Scientist: The site on the growth inhibitor PemK mixes hydrophobic side chains with charged ones, several of them arginines. How does a binder cover the greasy parts while accommodating the charges? Here are the target and a 71-residue helical minibinder.

Target: MDDGIPEAGEVWWVQLAPTMGAEQSGKRPFLVISPKAVNGVIHRVIGVTISRTNHEWQTEIPLSTLPEPCVAQADQIRSVDIEARNAEFRGHKVTEAELESVREAVRPLIGL

Starting binder: MSEETRRKIRIMEELAREFKKALAEAKSDEERDAVKDKYLVKMNGLTMRAESPEAGAELVEAFAEILKEIA

Predicted complex (target, then binder):
Amino acid sequence: MDDGIPEAGEVWWVQLAPTMGAEQSGKRPFLVISPKAVNGVIHRVIGVTISRTNHEWQTEIPLSTLPEPCVAQADQIRSVDIEARNAEFRGHKVTEAELESVREAVRPLIGL
Amino acid sequence: MSEETRRKIRIMEELAREFKKALAEAKSDEERDAVKDKYLVKMNGLTMRAESPEAGAELVEAFAEILKEIA
């Protein structure tokens, strides 16, 4: 049974609000990297944004499992409140290798 | 449990103490959200690149347990 708790590797569409001062642009795809066990406790996920624009930066990780070419943006790591951001799962997951590549790219950016 | 895993858990506990203090000092929902963003991202990072699947599970369990005490 799907209990609605996001799992690492899942792509969820989230409403990125103007907390960054930008006008609201609708829902964006967001790759969950935090474990389900944690997500269920805090009702938040930690993850990175996905973009169709590939700047070929070292922090951009190509993803092959979504319908269109796109990259995970490791430097755009953040936490997201599932309810407040109207998070929506549409059935897409990245591969384990892609998830690990994103996690590897994020780790040095957070200083750990 | 390995020495490295114990070390990461000690760092996680230190971050949790800082997190609790910063949450108590926050004066708005926006400040609380920013505090959550900063500390949760760092604590999640400690669960990455574990020595083994077993070490990874231990780190995730520690993270979840710490968060239950904060939330």
């Amino acid at each position: 049974m799907d209990d609605g708790i996001p799992e690492a590797g899942e792509v969820w569409w989230v409403q990125l609000a103007p907390t960054m001062g930008a006008e609201q642009s609708g829902k964006r795809p967001f790759l969950v990297i935090s474990p389900k066990a944690v997500n269920g406790v805090i009702h938040r996920v930690i993850g990175v944004t996905i973009s169709r624009t590939n700047h070929e930066w070292q922090t951009e990780i190509p993803l092959s499992t979504l319908p269109e070419p796109c990259v995970a943006q490791a430097d755009q790591i953040r936490s997201v409140d599932i309810e407040a951001r109207n998070a929506e799962f549409r059935g897409h997951k990245v591969t384990e290798a892609e998830l690990e590549s994103v996690r590897e790219a994020v780790r040095p950016l957070i200083g750990l | 449990m390995s020495e490295e895993t114990r070390r990461k858990i000690r760092i996680m506990e230190e971050l949790a103490r800082e997190f609790k203090k910063a949450l108590a000092e926050a004066k708005s929902d926006e400040e609380r959200d920013a505090v959550k963003d900063k500390y949760l991202v760092k604590m999640n990072g400690l669960t990455m690149r574990a020595e083994s699947p077993e070490a990874g599970a231990e780190l995730v369990e520690a993270f979840a347990e710490i968060l239950k005490e904060i939330a």

Colleague: We can follow that change by change, comparing each variant with the parent sequence, the best design up to that point. All the structures and effects here are computed, and none is measured.

Scientist: Is M48L/R49K/A71N an upgrade over the starting binder?

Colleague: Yes, it's a predicted upgrade, and it becomes the parent sequence. In the loop after the binder's second helix, L48 keeps methionine's contacts with target R103 and R107 and adds V106. K49 stays against target R107 but gives up arginine's salt bridge to E104. Position 71 has no steady contact either way. The extra hydrophobic packing may help, though no change is isolated.

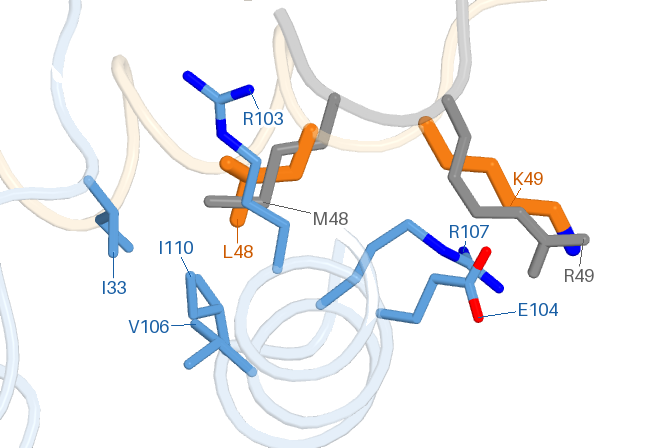
M48L/R49K near target R103, E104, V106 and R107, with old side chains gray, new ones orange and target residues blue. Only one of the repeated predictions is pictured each time, with dashes for its possible hydrogen bonds; the text goes by what most predictions agree on, which may be fewer bonds.

Scientist: Explain how N44L changes binding.

Colleague: It greatly boosts predicted binding, and is carried forward. On the second helix, asparagine lies against target S34 and I46; leucine keeps both and reaches I33. A nonpolar side chain probably suits those isoleucines better than an amide, which is costly to strip of water. Binder K49 also gains a hydrogen bond to the backbone of target R107.

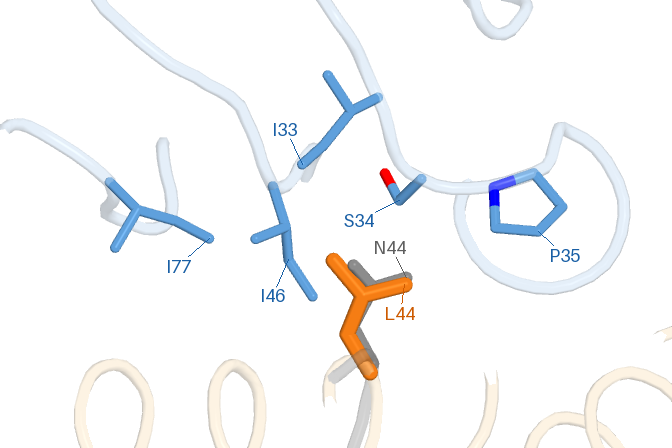
N44L beside target I33, S34 and I46.

Scientist: What happens if we go with L44N/L46R/L67I?

Colleague: Predicted binding gets much weaker, with no reliable placement of the binder. In the parent sequence, L44 meets target I33, S34 and I46, L46 meets L112, and L67 on the third helix meets I42. Undoing N44L is a likely contributor, and a charge beside target L112 may add to it.

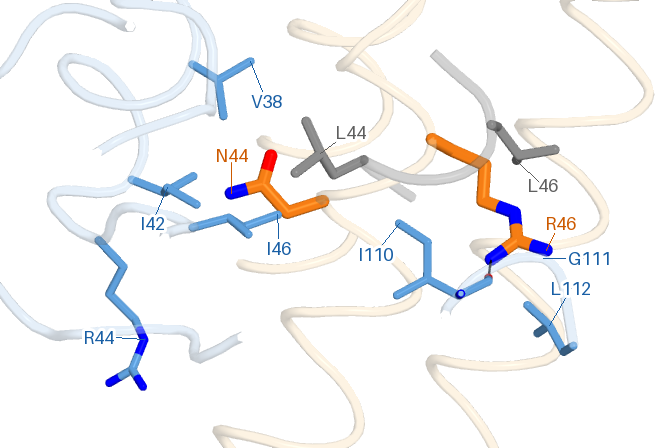
L44N/L46R with target I46 and L112.

Scientist: So if I introduce L46M alone, does binding go down?

Colleague: Yes, it's predicted to drop. Methionine still touches target L112, and binder L48 picks up packing with target R107, but binder K49 loses both its hydrogen bond to that arginine's backbone and its contact with L112. Branched leucine may hold this end of the helix more firmly than flexible methionine.

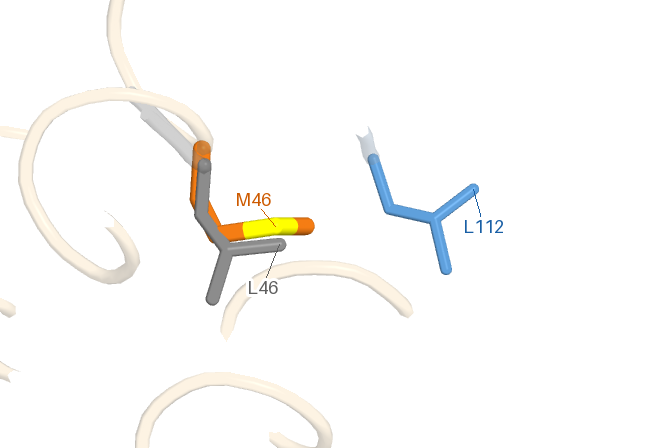
L46M next to target L112.

Scientist: How would you characterise the impact of K36W/K68V on the bound state?

Colleague: The modelled bound state is destabilised. Tryptophan on the second helix keeps lysine's contact with target R44, removes the like-charge pairing and adds I42. Position 68 touches target V41 either way. Farther off, though, binder L48 and K49 lose their hydrogen bonds with target R107. The binder may be shifting, and either change could be responsible.

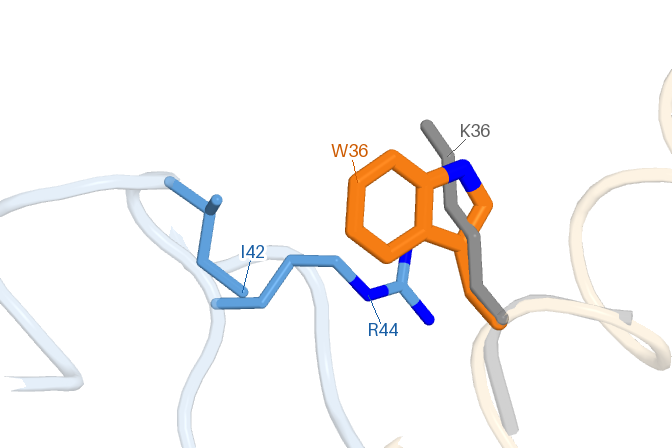
K36W with target I42 and R44.

Scientist: Is K42D/V60N an upgrade over the parent sequence?

Colleague: No, it's a large predicted downgrade, and the complex is too uncertain to read new contacts. Binder K42 had rested on target L112, and V60 in the third helix on P35. Short, polar replacements plausibly make poor partners for those nonpolar surfaces.

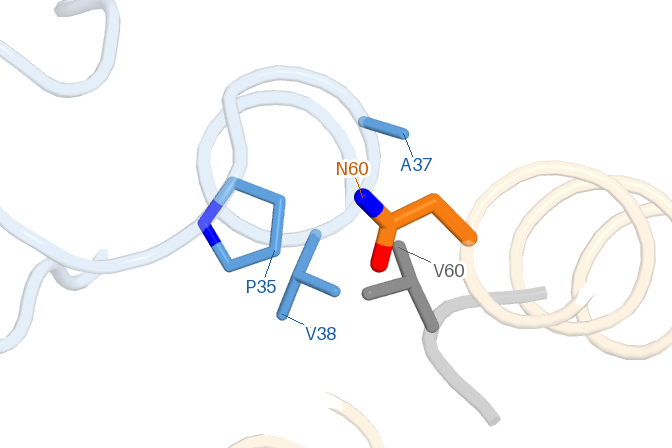
V60N near target P35, A37 and V38.

Scientist: Briefly, how does K49G/A64V change binding?

Colleague: It boosts predicted binding, giving us a new parent sequence. A64 on the third helix only grazes target A37, V38 and V41, whereas valine packs against A37 and V38. Glycine gives up lysine's hydrogen bond to target R107 and its packing there and on L112, and just brushes E104 and R107. Valine may fill a gap while glycine takes a positive charge away from R107, but their shares can't be separated.

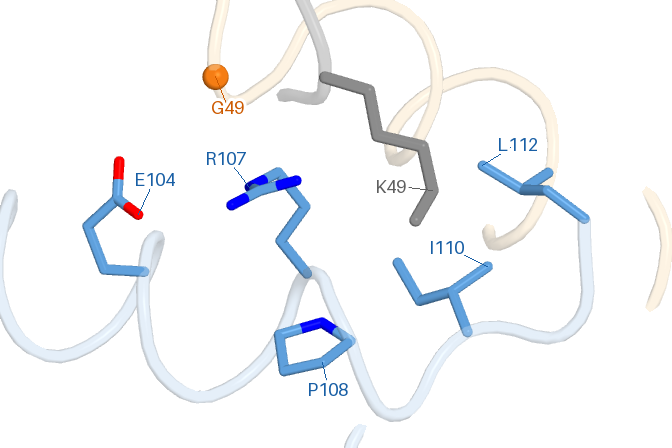
K49G near target E104, R107 and L112.

Scientist: What happens to binding with K36L/L67G?

Colleague: It's expected to get far weaker, and no dependable pose emerges. Binder K36 had lain along target R44, and L67 against V38 and I42. Glycine removes that hydrophobic side chain and tends to loosen helices, though this pair doesn't show which change matters.

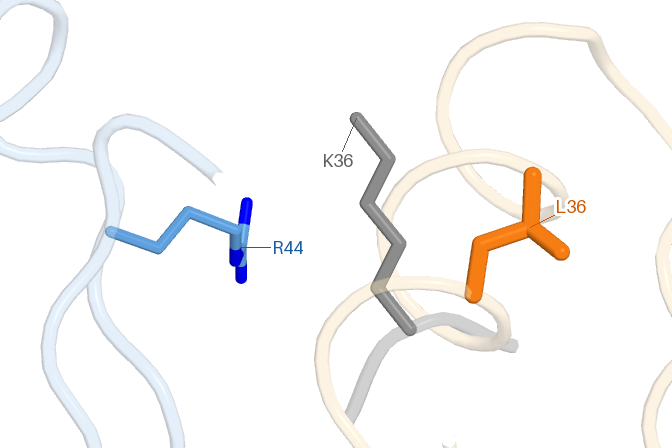
K36L beside target R44, with the variant laid onto the parent sequence's pose.

Scientist: If I introduce K36L/V41Q/L67G, does binding go down?

Colleague: Yes, steeply in the prediction, again without a credible pose. The additional change affects binder V41, which sits on the second helix against target I77, R78 and I110. Glutamine would bring a polar group there, but the other two changes already do badly without it.

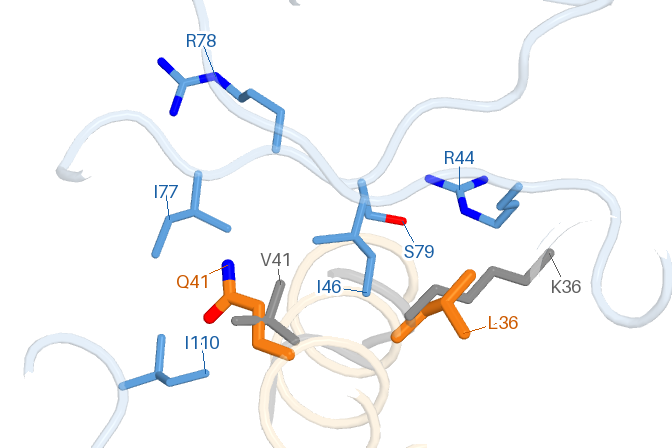
V41Q/K36L with target R44, I77, R78 and I110.

Scientist: What is the impact of R17E/V41Q on the bound state?

Colleague: It's predicted to be strongly destabilised, leaving the binder's position unresolved. Binder R17, on the first helix, has no lasting target contact. That casts suspicion on putting glutamine against target I77 and I110, although a charge reversal could also disturb the binder itself.

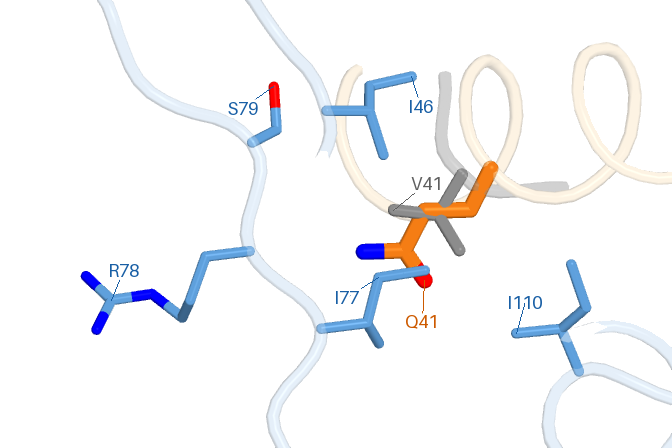
V41Q with target I77, R78 and I110.

Scientist: Would K8R/V41Q be an upgrade?

Colleague: No, it's a severe predicted downgrade, with no trustworthy complex. K8R is a conservative change on the first helix, where lysine makes no steady target contact. V41Q is thus the likelier cause, suggesting that this spot needs a nonpolar side chain.

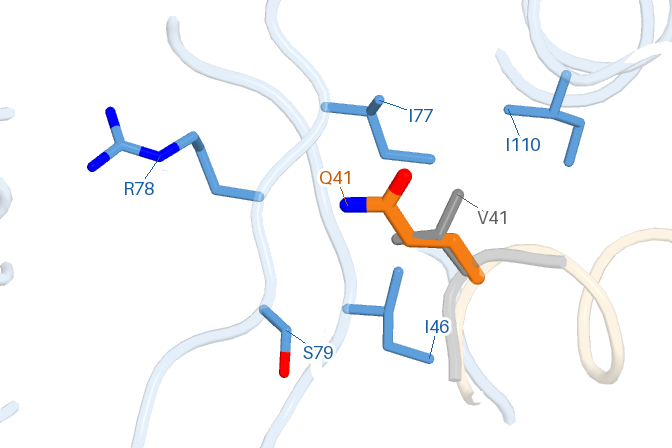
V41Q among target I46, I77, S79 and I110.

Scientist: What does K36L do by itself?

Colleague: It sharply erodes predicted binding. Leucine still touches target R44 and removes the like-charge pairing, but the neighbours rearrange. Binder D37 forms a salt bridge with R44 while losing its packing on target R78 and its hydrogen bond to the S79 backbone. Binder R32 and L40 come close to R44, and binder V41 loses target I77. I infer that lysine helps keep the helix aligned along the target's strands, despite its charge.

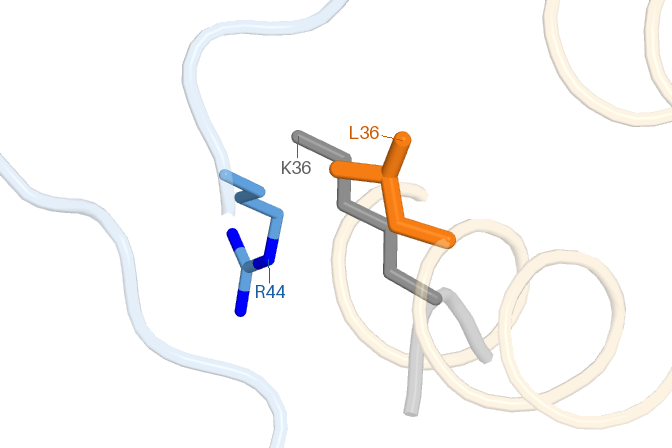
K36L against target R44.

Scientist: What happens if we go with K42A/L67G?

Colleague: Modelled binding gets much weaker, and the docking is uncertain. Both changes strip away packing surface: binder K42 had touched target I110 and L112, and L67 had touched V38 and I42. Lysine's hydrocarbon stem can serve as a hydrophobic contact, which alanine is probably too short to supply.

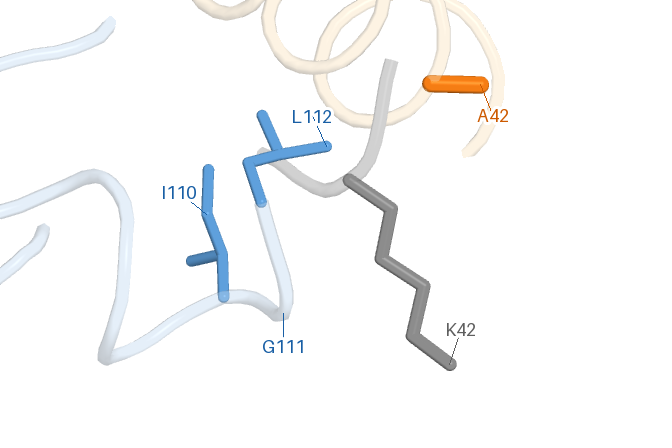
K42A near target I110, G111 and L112.

Scientist: And with K36L/M43I, does binding go down?

Colleague: Yes, it's predicted to fall a long way, with no convincing pose. Binder M43 on the second helix has no steady target contact. Replacing the lysine beside target R44 is already costly alone, so this says little about isoleucine at 43.

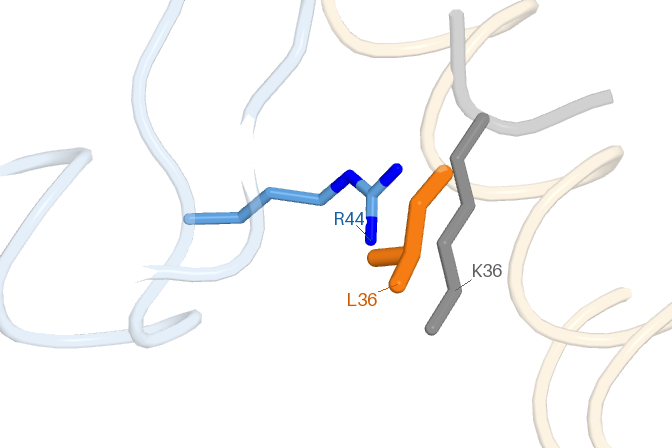
K36L and target R44.

Scientist: How would you characterise the impact of F63L/V64M?

Colleague: The computed bound state is heavily destabilised. Binder position 63 still meets target V38, and 64 still meets A37 and V38. The only contact lost is a hydrogen bond that binder N71 makes in the parent sequence to the backbone of target V41. The contacts don't explain so large an effect; side-chain shape may matter.

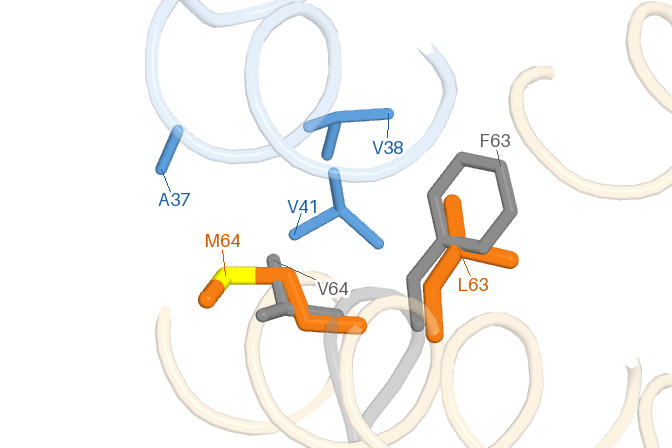
F63L/V64M with target A37, V38 and V41.

Scientist: Is L44N/L48M/N71A an upgrade?

Colleague: No, it's a major downgrade in predicted binding. All three restore starting residues. Binder N44 loses target I33, and A71 loses the hydrogen bond to target V41, although M48 keeps R103 and R107 and adds V106. Binder V41 and K42 also slip off target I110 and L112, respectively. This fits the earlier benefit of N44L, without isolating it.

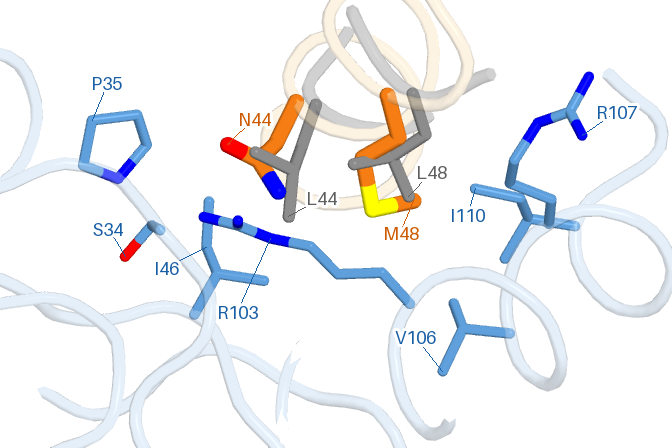
L44N/L48M with target S34, I46, R103, V106 and R107.

Scientist: Explain briefly how L44K/V60F changes binding.

Colleague: It badly erodes predicted binding, and the binder finds no clear position. Lysine would put a charge where leucine lay against target I33 and I46, while phenylalanine may be too bulky where valine met target P35. Either could be enough.

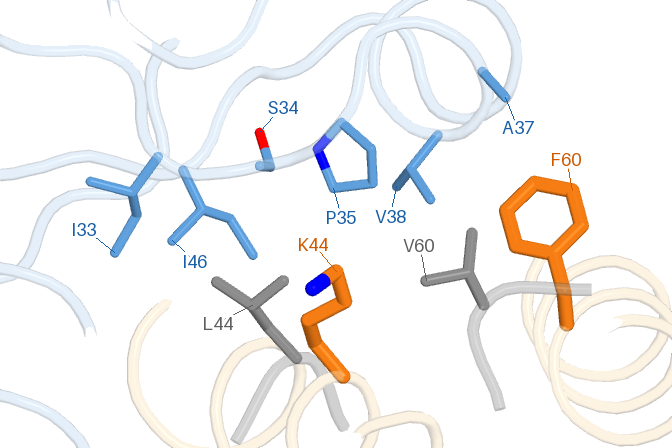
L44K/V60F near target I33, S34, P35 and I46.

Scientist: What happens to binding with V41Q/G56E/L67G?

Colleague: It's expected to weaken greatly, with no reliable structure for the complex. The binder gives up valine against target I77 and I110, and leucine against V38 and I42. Both changes recur in other poor variants, so G56E, at a third-helix position without steady target contact, can't be judged separately.

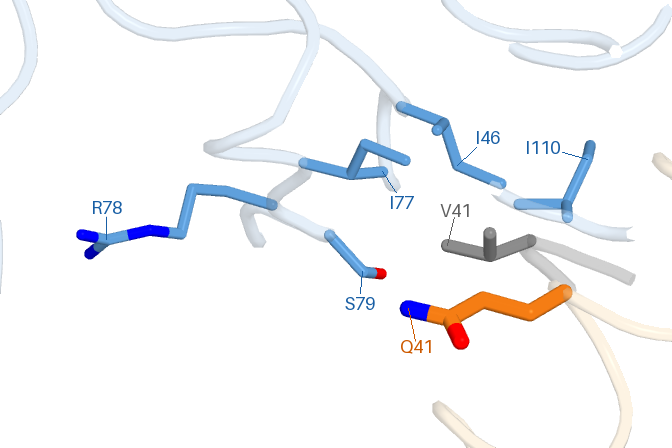
V41Q beside target I77, R78 and I110.

Scientist: So if I introduce G49L/V60L, does binding go down?

Colleague: Yes, the predicted drop is large. Binder L49 packs against target R107, which glycine only skimmed, L48 gains a backbone hydrogen bond to that arginine, and L60 still meets target P35. Yet binder V41 loses target I110, and V64 loses V38. The larger side chains may push the helices out of their close fit.

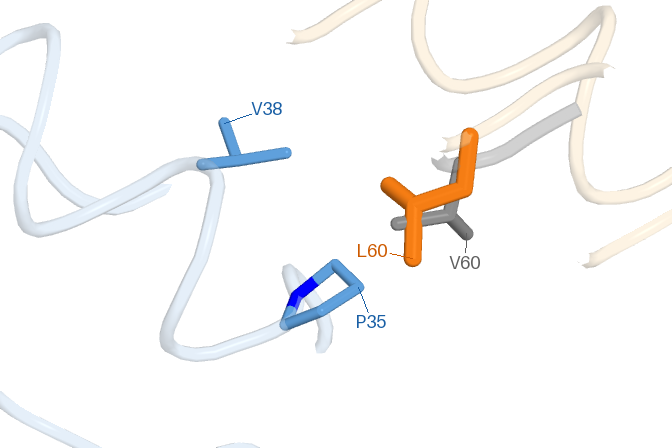
V60L with target P35 and V38.

Scientist: Which design comes out best overall?

Colleague: The one carrying N44L/M48L/K49G/A64V/A71N, with position 49 having begun as arginine. Its modelled interface is confident, and its predicted binding is far better than that of the starting binder.

Final binder: MSEETRRKIRIMEELAREFKKALAEAKSDEERDAVKDKYLVKMLGLTLGAESPEAGAELVEAFVEILKEIN

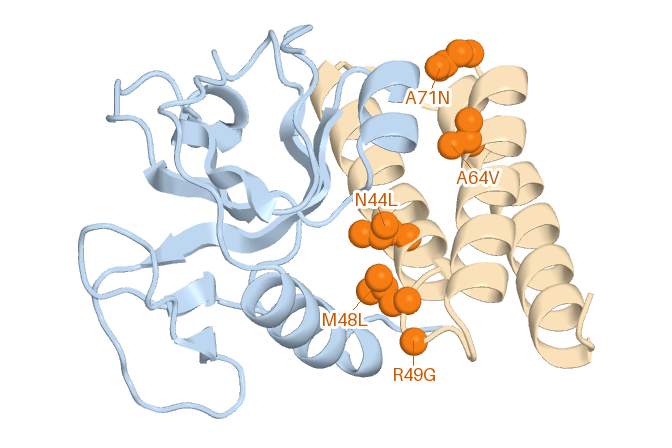
The whole final complex, with the target pale blue, the binder pale orange and side chains that differ from the start as orange spheres.

Scientist: Then what does this target want from a binder?

Colleague: The predictions favor a closely fitted hydrophobic face. On the second helix, the clearest preference is leucine at 44, against target I33, S34 and I46, followed by leucine over methionine at 46, against L112. Binder V41 on target I77 and I110 and the stem of K42 on I110 and L112 extend that face. On the third helix, V60, F63, V64 and L67 cover target P35, A37, V38 and I42, though the evidence for them comes from combined changes. The same caveat applies to L48 and G49 near target R107, and to N71.

At the polar edge, the predictions favor keeping binder K36 beside target R44, with D33 forming a salt bridge to that arginine and D37 hydrogen bonding to target S79. They argue against leucine at 36 and polar residues at 41 or 44, and less directly against glycine at 67, short side chains at 42, and anything polar or bulkier than valine at 60. Relieving an apparent repulsion or adding a contact can be a poor trade if it shifts the rest of the interface.